# Lecture Notes: A Nanobody Against an IS200/IS605 Family Transposase

The target is an IS200/IS605 family transposase from Eubacteriales, and the binder is a nanobody. The structures are computed models, and every change in binding is likewise a prediction, not a measurement. Residues in both chains are numbered sequentially along the sequences shown, so the nanobody numbers follow no antibody scheme.

Target sequence: MDNNSLTHTVCNCKYSVVFVPKYRIQPFYGKHKRDIGGILRTLCDQKEIEIFKAIASADYLHMVISIPSKYSISDIVKYLKRKSSILIFDKNLNLKNKYGNKQFWCIGYYINTVEFDENLIKEYVKKQIQNDISNQD

Starting nanobody, the first reference: QVQLVESGGGLVQVGGSLRLSCVVSGSDFSDYWAGWYRQAPGKRREMVADIDTDGSAYYAGSVKGRFTISRDNAKKTSYLQMNNVKPEDTGVYYCRLGDFDSYWGQGTQVTVSS

Here is the predicted structure of the unmutated complex.
């Protein structure tokens, strides 16, 4: 039978994915940006996910990534968010104390096939920030 | 202006070893993650190894146990020690410095011959 497992299957499916940090903390500068970038690249490589583009704006992260067809898209996004939260807190004690060992990212995510609409992304980010403000009370 | 210059590439026989160096100028090298990536013909650039500011190293599964990344902050240099090389290790090797927005070198060719 085929000994080339699903790990040799390459998918050209590209996705635009947006994560928003909780508490309106703007973590994408200096050491924090460097650590978050390194962590996400490492996690993606472990799953053969290629990062084609990443834009770390003050209040959100937008990535264009390819996900191998053998993985559920929702499972990969959940994996990236959960594992990155753990590693971010391991490397940044001040963030860990601020978040109280909770999730670094807001609940939910934006995802669309590539060649995405920037207006939709910005609208999603607006809604996430408003929800975060409401829940912080 | 940040500049990254790779060296040490060349022809190497299967099972052999090669050491790549990347000298960085124009930055606070010690404040950044450093990495090595490679691009085989007709394929996309892929991560080979990353090293953070405290020396913790991370590797692609295909090179783990064979390649070692290290850094010398005093010399502003990162290294990739490639041992037991295989034909699939052939490609252009690029050093990287940074985060999501990266500084890249121009690349150095590594060719593994049988």
């Amino acid at each position: 039978m085929d000994n080339n497992s699903l790990t040799h299957t390459v998918c050209n499916c590209k996705y635009s994915v947006v994560f928003v940090p909780k508490y309106r903390i703007q973590p994408f500068y200096g050491k924090h940006k460097r650590d978050i970038g390194g962590i996400l690249r490492t996690l993606c490589d472990q799953k053969e996910i290629e990062i084609f583009k990443a834009i770390a704006s003050a209040d959100y992260l937008h990535m264009v990534i390819s996900i191998p067809s053998k993985y559920s898209i929702s499972d990969i996004v959940k994996y990236l968010k959960r594992k990155s939260s753990i590693l971010i807190f391991d490397k940044n004690l001040n963030l860990k104390n601020k978040y109280g060992n909770k999730q670094f990212w807001c609940i939910g995510y934006y995802i669309n096939t590539v060649e995405f609409d920037e207006n939709l992304i910005k609208e999603y980010v607006k809604k996430q920030i408003q929800n975060d403000i409401s829940n912080q009370d | 202006q940040v500049q990254l210059v790779e060296s040490g590439g060349g022809l190497v026989q299967v099972g052999g070893s090669l050491r790549l160096s990347c000298v960085v100028s124009g930055s606070d090298f010690s404040d950044y993650w450093a990495g090595w990536y490679r691009q085989a013909p007709g394929k996309r650039r892929e991560m080979v190894a990353d090293i953070d500011t405290d020396g913790s190293a991370y590797y692609a599964g295909s090179v783990k146990g064979r390649f070692t990344i290290s850094r010398d902050n005093a010399k502003k240099t990162s290294y990739l020690q490639m041992n037991n090389v295989k034909p699939e290790d052939t490609g252009v090797y690029y050093c990287r410095l940074g985060d999501f927005d990266s500084y890249w070198g121009q690349g150095t060719q590594v060719t593994v011959s049988s």

## 1. Asp54Glu

Position 54 lies in CDR2, the second of the nanobody's three binding loops. The starting design has no reliable modelled placement on the target, so we cannot say what Asp54 touches. The mutation keeps the negative charge and lengthens the side chain by one carbon.

The predicted effect is positive, and Glu54 enters the reference. The new model places Glu54 in a salt bridge with the target's Lys31, although it also sits near the target's Asp35, which carries the same charge. The extra reach probably helps the acid meet the lysine, but with no trustworthy "before" picture this remains a tentative reading.

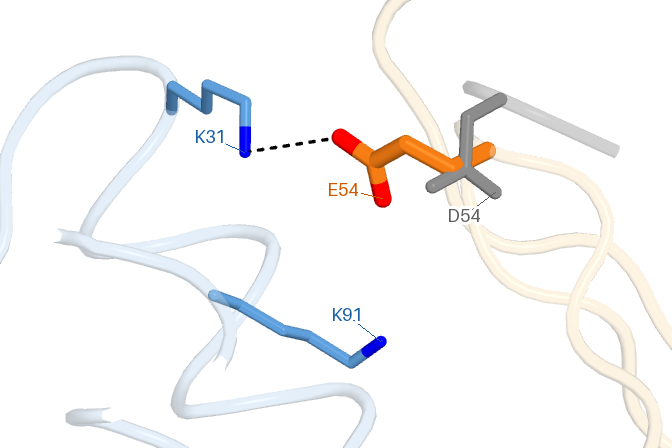
Close-up of Asp54Glu, with the old side chain in gray, the new one in orange, and the target's Lys31 and Lys91 in blue. Each close-up shows one of several predicted models, with close polar atoms joined by dashes; only those that persist from model to model count as bonds in the text.

## 2. Gly98Tyr

Gly98 sits in CDR3, the third binding loop. In the reference it makes no lasting contact with the target, as one might expect of a residue with no side chain. The mutation puts a large aromatic ring with a hydroxyl group in its place.

The predicted effect is strongly negative, and the reference keeps Gly98. The model no longer settles on a dependable arrangement, so there are no new contacts to interpret. A bulky ring may be hard to fit into this loop as it stands, but the model does not show where any clash would be.

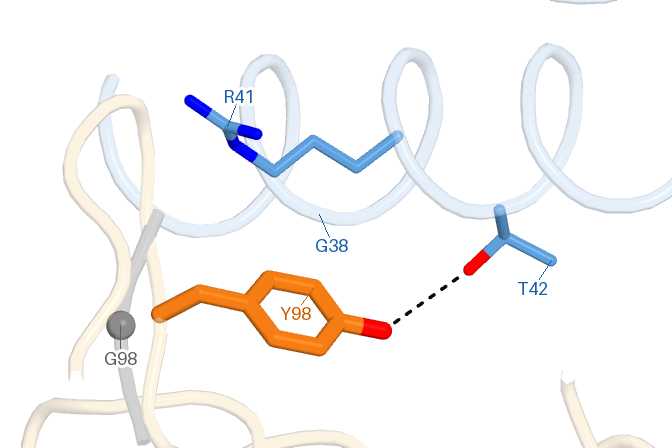
Close-up of Gly98Tyr, with the target's Gly38, Arg41 and Thr42.

## 3. Arg96Lys

Arg96 is also in CDR3. In the reference it lies against the target's Arg41, an awkward neighbor because both are positively charged. The mutation keeps the positive charge but swaps the broad, flat end of arginine for the smaller amine of lysine.

The predicted effect is negative, and Arg96 stays. The placement of the variant is too uncertain to read contacts from. Since the charge is unchanged, the loss suggests that charge alone does not account for what arginine does here.

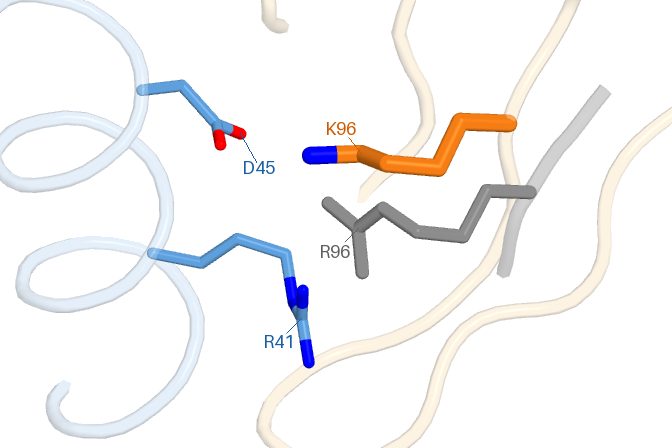
Close-up of Arg96Lys, with the target's Arg41 and Asp45.

## 4. Asp31Gln/Asp50Tyr/Thr53Ile/Gly98Tyr

This round changes all three binding loops at once. In the reference, Asp31 of CDR1 rests on the target's Arg34. In CDR2, Asp50 hydrogen-bonds to the target's Thr42 but lies near its Asp45, a like charge, while Thr53 makes only slight contact with the target's Lys31. Gly98 again has no steady partner.

The predicted effect is positive, and all four mutations join the reference. Gln31 still rests on Arg34 and now hydrogen-bonds to it through both side chain and backbone. Tyr50 covers Thr42, and Ile53 lies against Lys31. Tyr98 covers the target's Gly38 and Arg41 and hydrogen-bonds to Thr42. Elsewhere, the binder's Arg44 gains a salt bridge with the target's Glu48, while Tyr58 loses its contact with Thr42 and Arg96 its packing on Arg41.

The larger side chains probably add useful contact surface, but the four effects cannot be separated. Gly98Tyr, so costly by itself in round 2, is tolerated in this company.

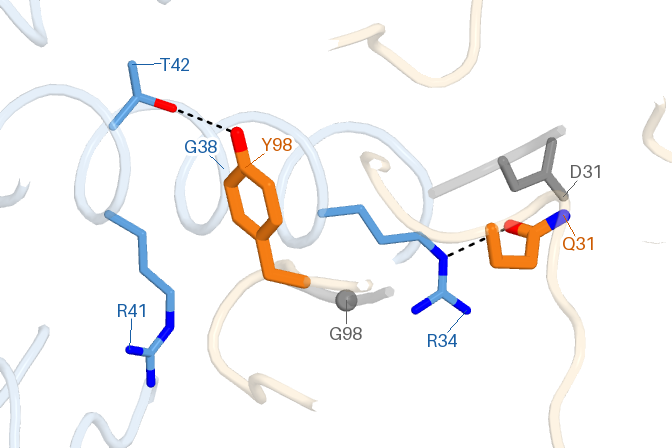
Close-up of Asp31Gln and Gly98Tyr, with the target's Arg34, Gly38, Arg41 and Thr42.

## 5. Asp52Trp

Asp52, in CDR2, forms a salt bridge with the target's Lys91 and lies against it. The mutation exchanges this small acid for the largest aromatic side chain, which has no charge.

The predicted effect is strongly negative, and Asp52 remains in the reference. Trp52 still covers Lys91, but the salt bridge is gone, and the neighboring Ile53 loses its contact with the target's Lys31. The likely reason is that contact with the ring does not make up for losing a negative charge opposite a lysine.

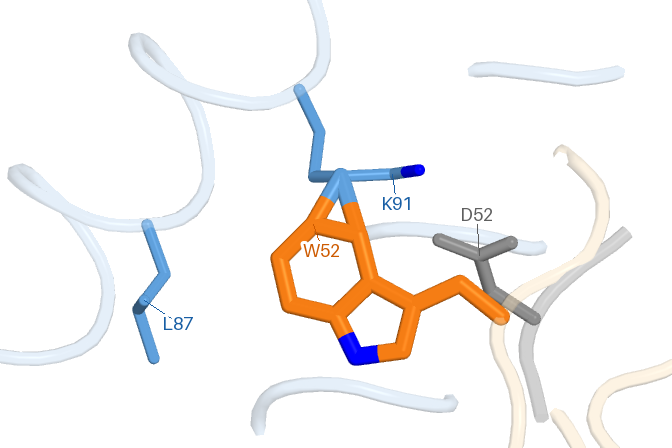
Close-up of Asp52Trp, with the target's Leu87 and Lys91.

## 6. Gln31His/Glu54Asp/Tyr98Phe/Ser102Leu

Four reference residues change here. Gln31 packs on and hydrogen-bonds to the target's Arg34. Glu54 pairs with Lys31, despite the nearby like charge of Asp35. Tyr98 covers Gly38 and Arg41 and hydrogen-bonds to Thr42. Ser102, in CDR3, lies against Arg41.

The predicted effect is strongly negative, and none of the four is kept. The model offers no dependable placement, so the new contacts are unknown. Tyr98Phe removes a hydroxyl group and Glu54Asp shortens an acid, and either change could weaken an existing contact. Nothing in this round shows which mutation does the damage.

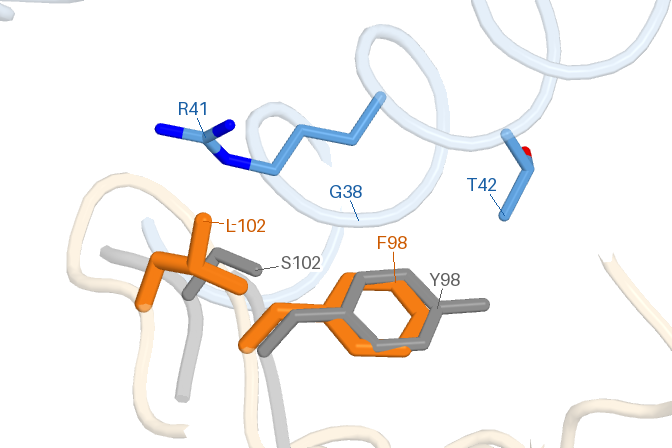
Close-up of Tyr98Phe and Ser102Leu, with the target's Gly38, Arg41 and Thr42.

## 7. Asp99Asn

Asp99, in CDR3, packs on the target's Arg34 and forms a salt bridge with it, while its backbone hydrogen-bonds to Arg41. The mutation keeps nearly the same size and shape but removes the negative charge.

The predicted effect is positive, and Asn99 enters the reference. Asn99 still lies against Arg34 and keeps the backbone hydrogen bond to Arg41. The salt bridge disappears, as do Gln31's backbone hydrogen bond to Arg34 and Ile53's contact with Lys31. On paper the interface has lost contacts, so the contacts do not explain the gain. The round is a useful reminder that a tally of interactions is not a prediction of affinity.

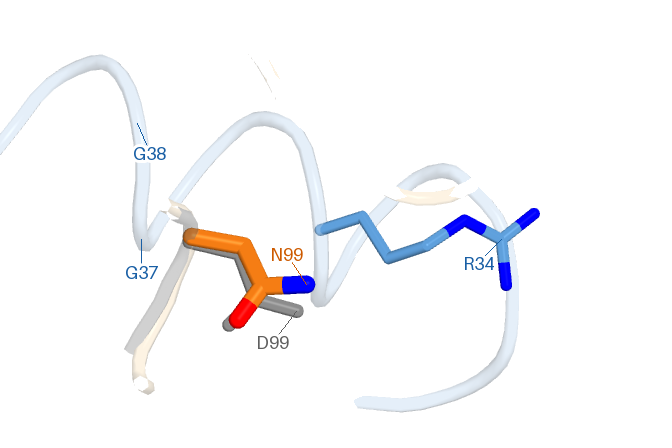
Close-up of Asp99Asn, with the target's Arg34, Gly37 and Gly38.

## 8. Ser102Ala

Ser102 lies against the target's Arg41 near the end of CDR3. The mutation removes its hydroxyl group and leaves a small, nonpolar side chain.

The predicted effect is about neutral, and the reference keeps Ser102. Ala102 lies against Arg41 just as serine does. The hydroxyl makes no modelled hydrogen bond to the target, which probably explains why its loss matters so little.

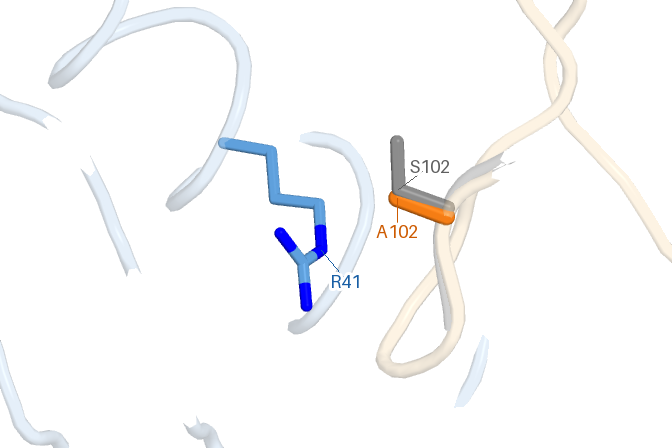
Close-up of Ser102Ala, with the target's Arg41.

## 9. Tyr58Asp/Tyr98His/Asn99Lys/Phe100Pro

Tyr58, in CDR2, has no steady contact with the target in the reference. The other three positions are neighbors in CDR3. Tyr98 covers Gly38 and Arg41 and hydrogen-bonds to Thr42, and Asn99 lies against Arg34. Phe100 reaches the target's Lys33, Ile36, Gly37, Leu40, Ala54, Ala56 and Leu61. The backbones of Asn99 and Phe100 both hydrogen-bond to Arg41.

The predicted effect is strongly negative, and the reference is unchanged. The variant has no trustworthy placement. Replacing Phe100 with proline removes a large aromatic side chain from a mostly nonpolar patch and stiffens the loop, which may well contribute, but the blame cannot be assigned to any one of the four.

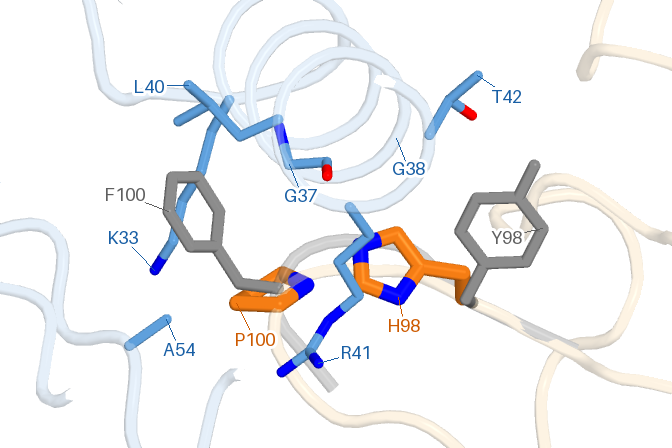
Close-up of Phe100Pro and Tyr98His, with the variant laid onto the earlier design's pose and the target's Lys33, Gly37, Gly38, Leu40, Arg41, Thr42 and Ala54.

## 10. Phe100Ile

Here Phe100 changes alone. It has the widest set of target contacts in CDR3, as listed in the previous round. The mutation keeps the side chain greasy but makes it smaller and removes the ring.

The predicted effect is about neutral, and Phe100 stays. Ile100 still touches Lys33, Gly37, Ala54 and Ala56, and keeps the backbone hydrogen bond to Arg41. It gives up Ile36, Leu40 and Leu61. A nonpolar side chain of moderate size seems to be enough for this patch, with no sign that an aromatic ring is required.

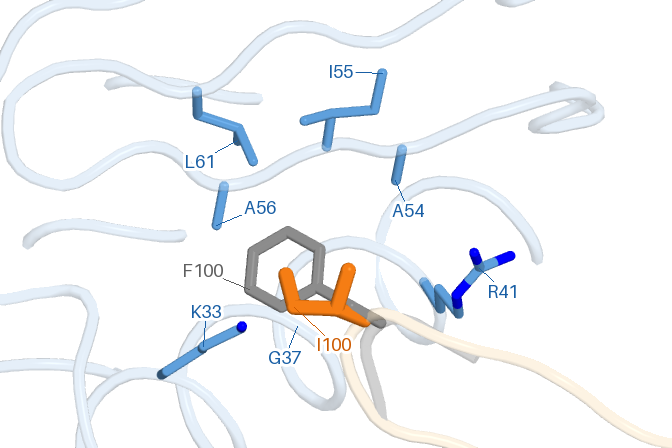
Close-up of Phe100Ile, with the target's Lys33, Gly37, Arg41, Ala54, Ile55, Ala56 and Leu61.

## 11. Tyr50Arg/Glu54Asp/Tyr98Leu/Asn99Arg

In the reference, Tyr50 covers the target's Thr42, and Glu54 packs on and pairs with Lys31. Tyr98 covers Gly38 and Arg41 and hydrogen-bonds to Thr42. Asn99 lies against Arg34, with its backbone bonded to Arg41.

The predicted effect is strongly negative, and all four reference residues are retained. Arg50 hardly meets Thr42. Asp54 keeps the salt bridge with Lys31 but not the packing. Leu98 touches only Arg41, losing both Gly38 and the hydrogen bond to Thr42. Arg99 keeps the contacts that Asn99 had. Two added positive charges facing a site rich in lysine and arginine are a plausible cause, though the round cannot separate them from the other losses.

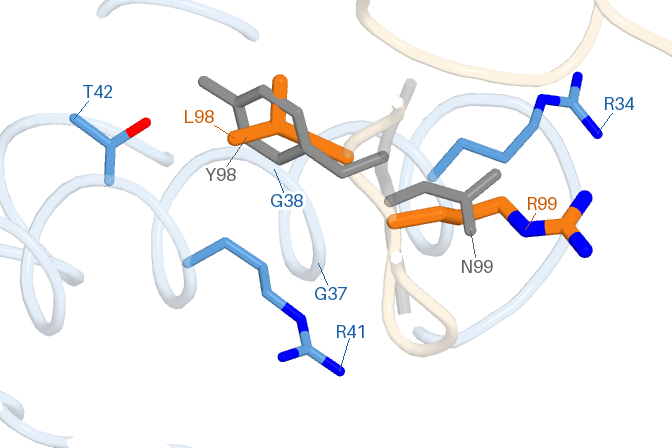
Close-up of Asn99Arg and Tyr98Leu, with the target's Arg34, Gly37, Gly38, Arg41 and Thr42.

## 12. Asp52Tyr

This round returns to Asp52 and its salt bridge with the target's Lys91. The mutation again brings in an aromatic ring, this time a smaller one that carries a hydroxyl group.

The predicted effect is strongly negative, and Asp52 stays. Tyr52 lies against Lys91 without a salt bridge, and the binder's Met47 loses its contact with Thr42. The result agrees with the tryptophan variant: covering this lysine with a ring does not appear to replace pairing it with an acid.

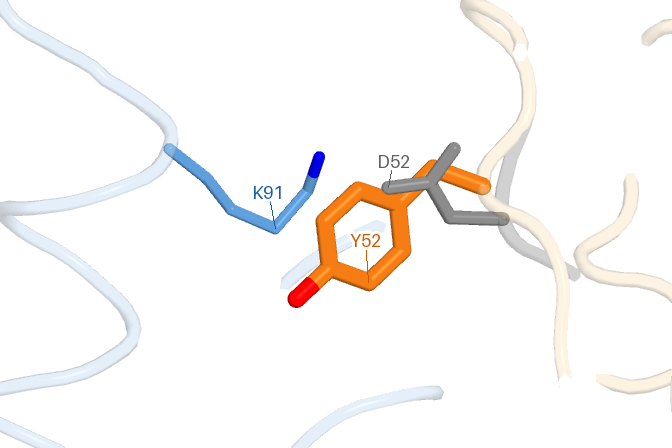
Close-up of Asp52Tyr, with the target's Lys91.

## 13. Arg96Tyr

In the current reference, Arg96 forms a salt bridge with the target's Asp45 while remaining near the like charge of Arg41. The mutation replaces the positive charge with a neutral aromatic ring.

The predicted effect is strongly negative, and Arg96 stays. Tyr96 makes only slight contact with Arg41, and the whole modelled pose shifts. Met47 loses Thr42, and Phe100 loses Leu40. Loss of the charge pairing with Asp45 is the likeliest reason, perhaps made worse by the shift.

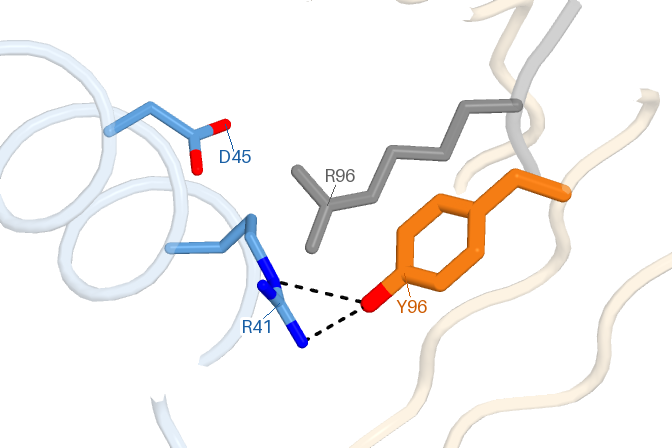
Close-up of Arg96Tyr, with the target's Arg41 and Asp45.

## 14. Arg96Leu

The same arginine, with the same salt bridge to Asp45, now gives way to a medium-sized nonpolar side chain.

The predicted effect is negative, though less severely so than with tyrosine, and the reference is unchanged. Leu96 finds no steady partner on the target, and Met47 again loses Thr42. A greasy side chain cannot pair with an acid, which probably accounts for the loss.

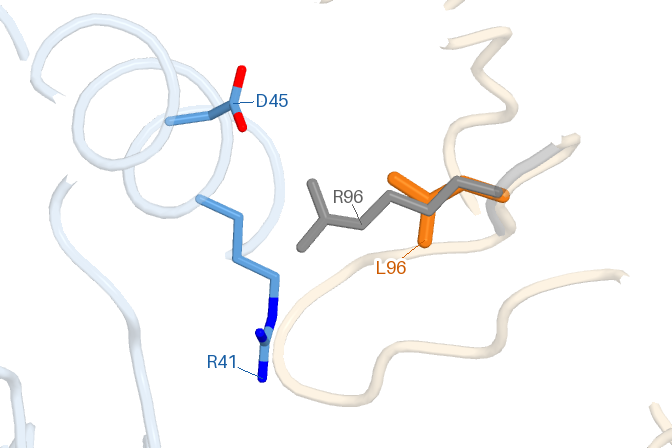
Close-up of Arg96Leu, with the target's Arg41 and Asp45.

## 15. Gln31Asp

Gln31, in CDR1, lies against the target's Arg34 in the current reference. The mutation brings back the aspartate of the starting design, now among different neighbors.

The predicted effect is about neutral, and Gln31 stays. Asp31 keeps the contact and adds a salt bridge with Arg34, yet the prediction hardly moves. The contacts do not say why the extra pairing earns so little.

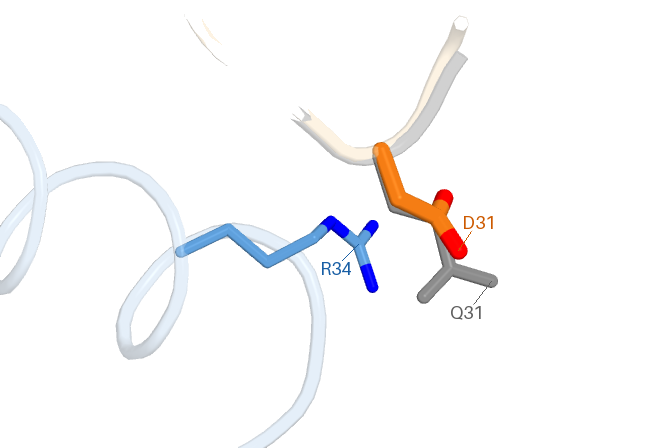
Close-up of Gln31Asp, with the target's Arg34.

## The final design

The best design overall is the reference set in round 7. It carries Asp31Gln, Asp50Tyr, Thr53Ile, Asp54Glu, Gly98Tyr and Asp99Asn, and its predicted improvement over the starting nanobody is large.

Final nanobody sequence: QVQLVESGGGLVQVGGSLRLSCVVSGSDFSQYWAGWYRQAPGKRREMVAYIDIEGSAYYAGSVKGRFTISRDNAKKTSYLQMNNVKPEDTGVYYCRLYNFDSYWGQGTQVTVSS

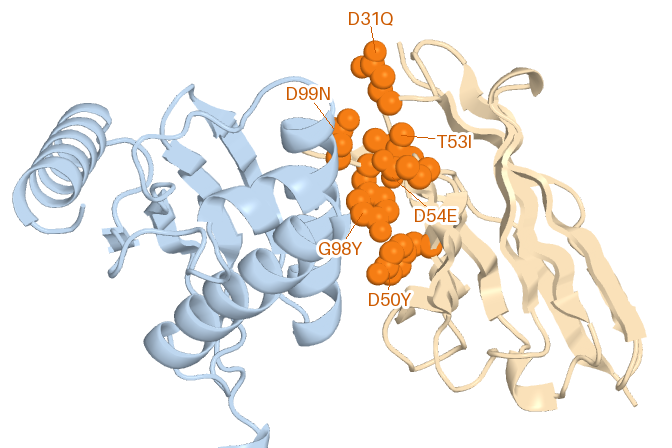
The whole final complex, with the target in pale blue, the binder in pale orange, and the side chains that differ from the start shown as orange spheres.

## What this target wants from a binder

The site is rich in lysine and arginine, and the predictions favor acids at particular places in CDR2. Position 52 should stay aspartate to pair with Lys91, since both aromatic replacements are strongly negative. At position 54, glutamate is favored over aspartate opposite Lys31. The two later returns to aspartate also fare badly, but each comes with other mutations.

More negative charge is not always better. Near Arg34, asparagine is favored over aspartate at position 99, and position 31 accepts glutamine or aspartate equally well. Lysine and arginine at 99 appear only in failing groups, so caution about them is reasonable but unproven.

Position 96 calls for arginine, which pairs with the target's Asp45. Lysine, tyrosine and leucine are all predicted to be worse.

Position 100 wants a nonpolar side chain for the patch around Ala54 and Ala56, and phenylalanine and isoleucine serve about equally. Proline is best avoided, though it was tried only in a group. Position 102 needs little more than a small residue against Arg41.

Position 98 depends on context. Tyrosine fails alone in the early background but belongs to a successful group, where it covers Gly38 and Arg41 and bonds to Thr42. The gains from Tyr50 and Ile53 likewise come only as part of that group. Finally, Trp33, which contacts Asp35, Gly38, Ile39 and Lys91, and Arg44, which pairs with Glu48, look important in the final model but were never varied, so their value is still an open question.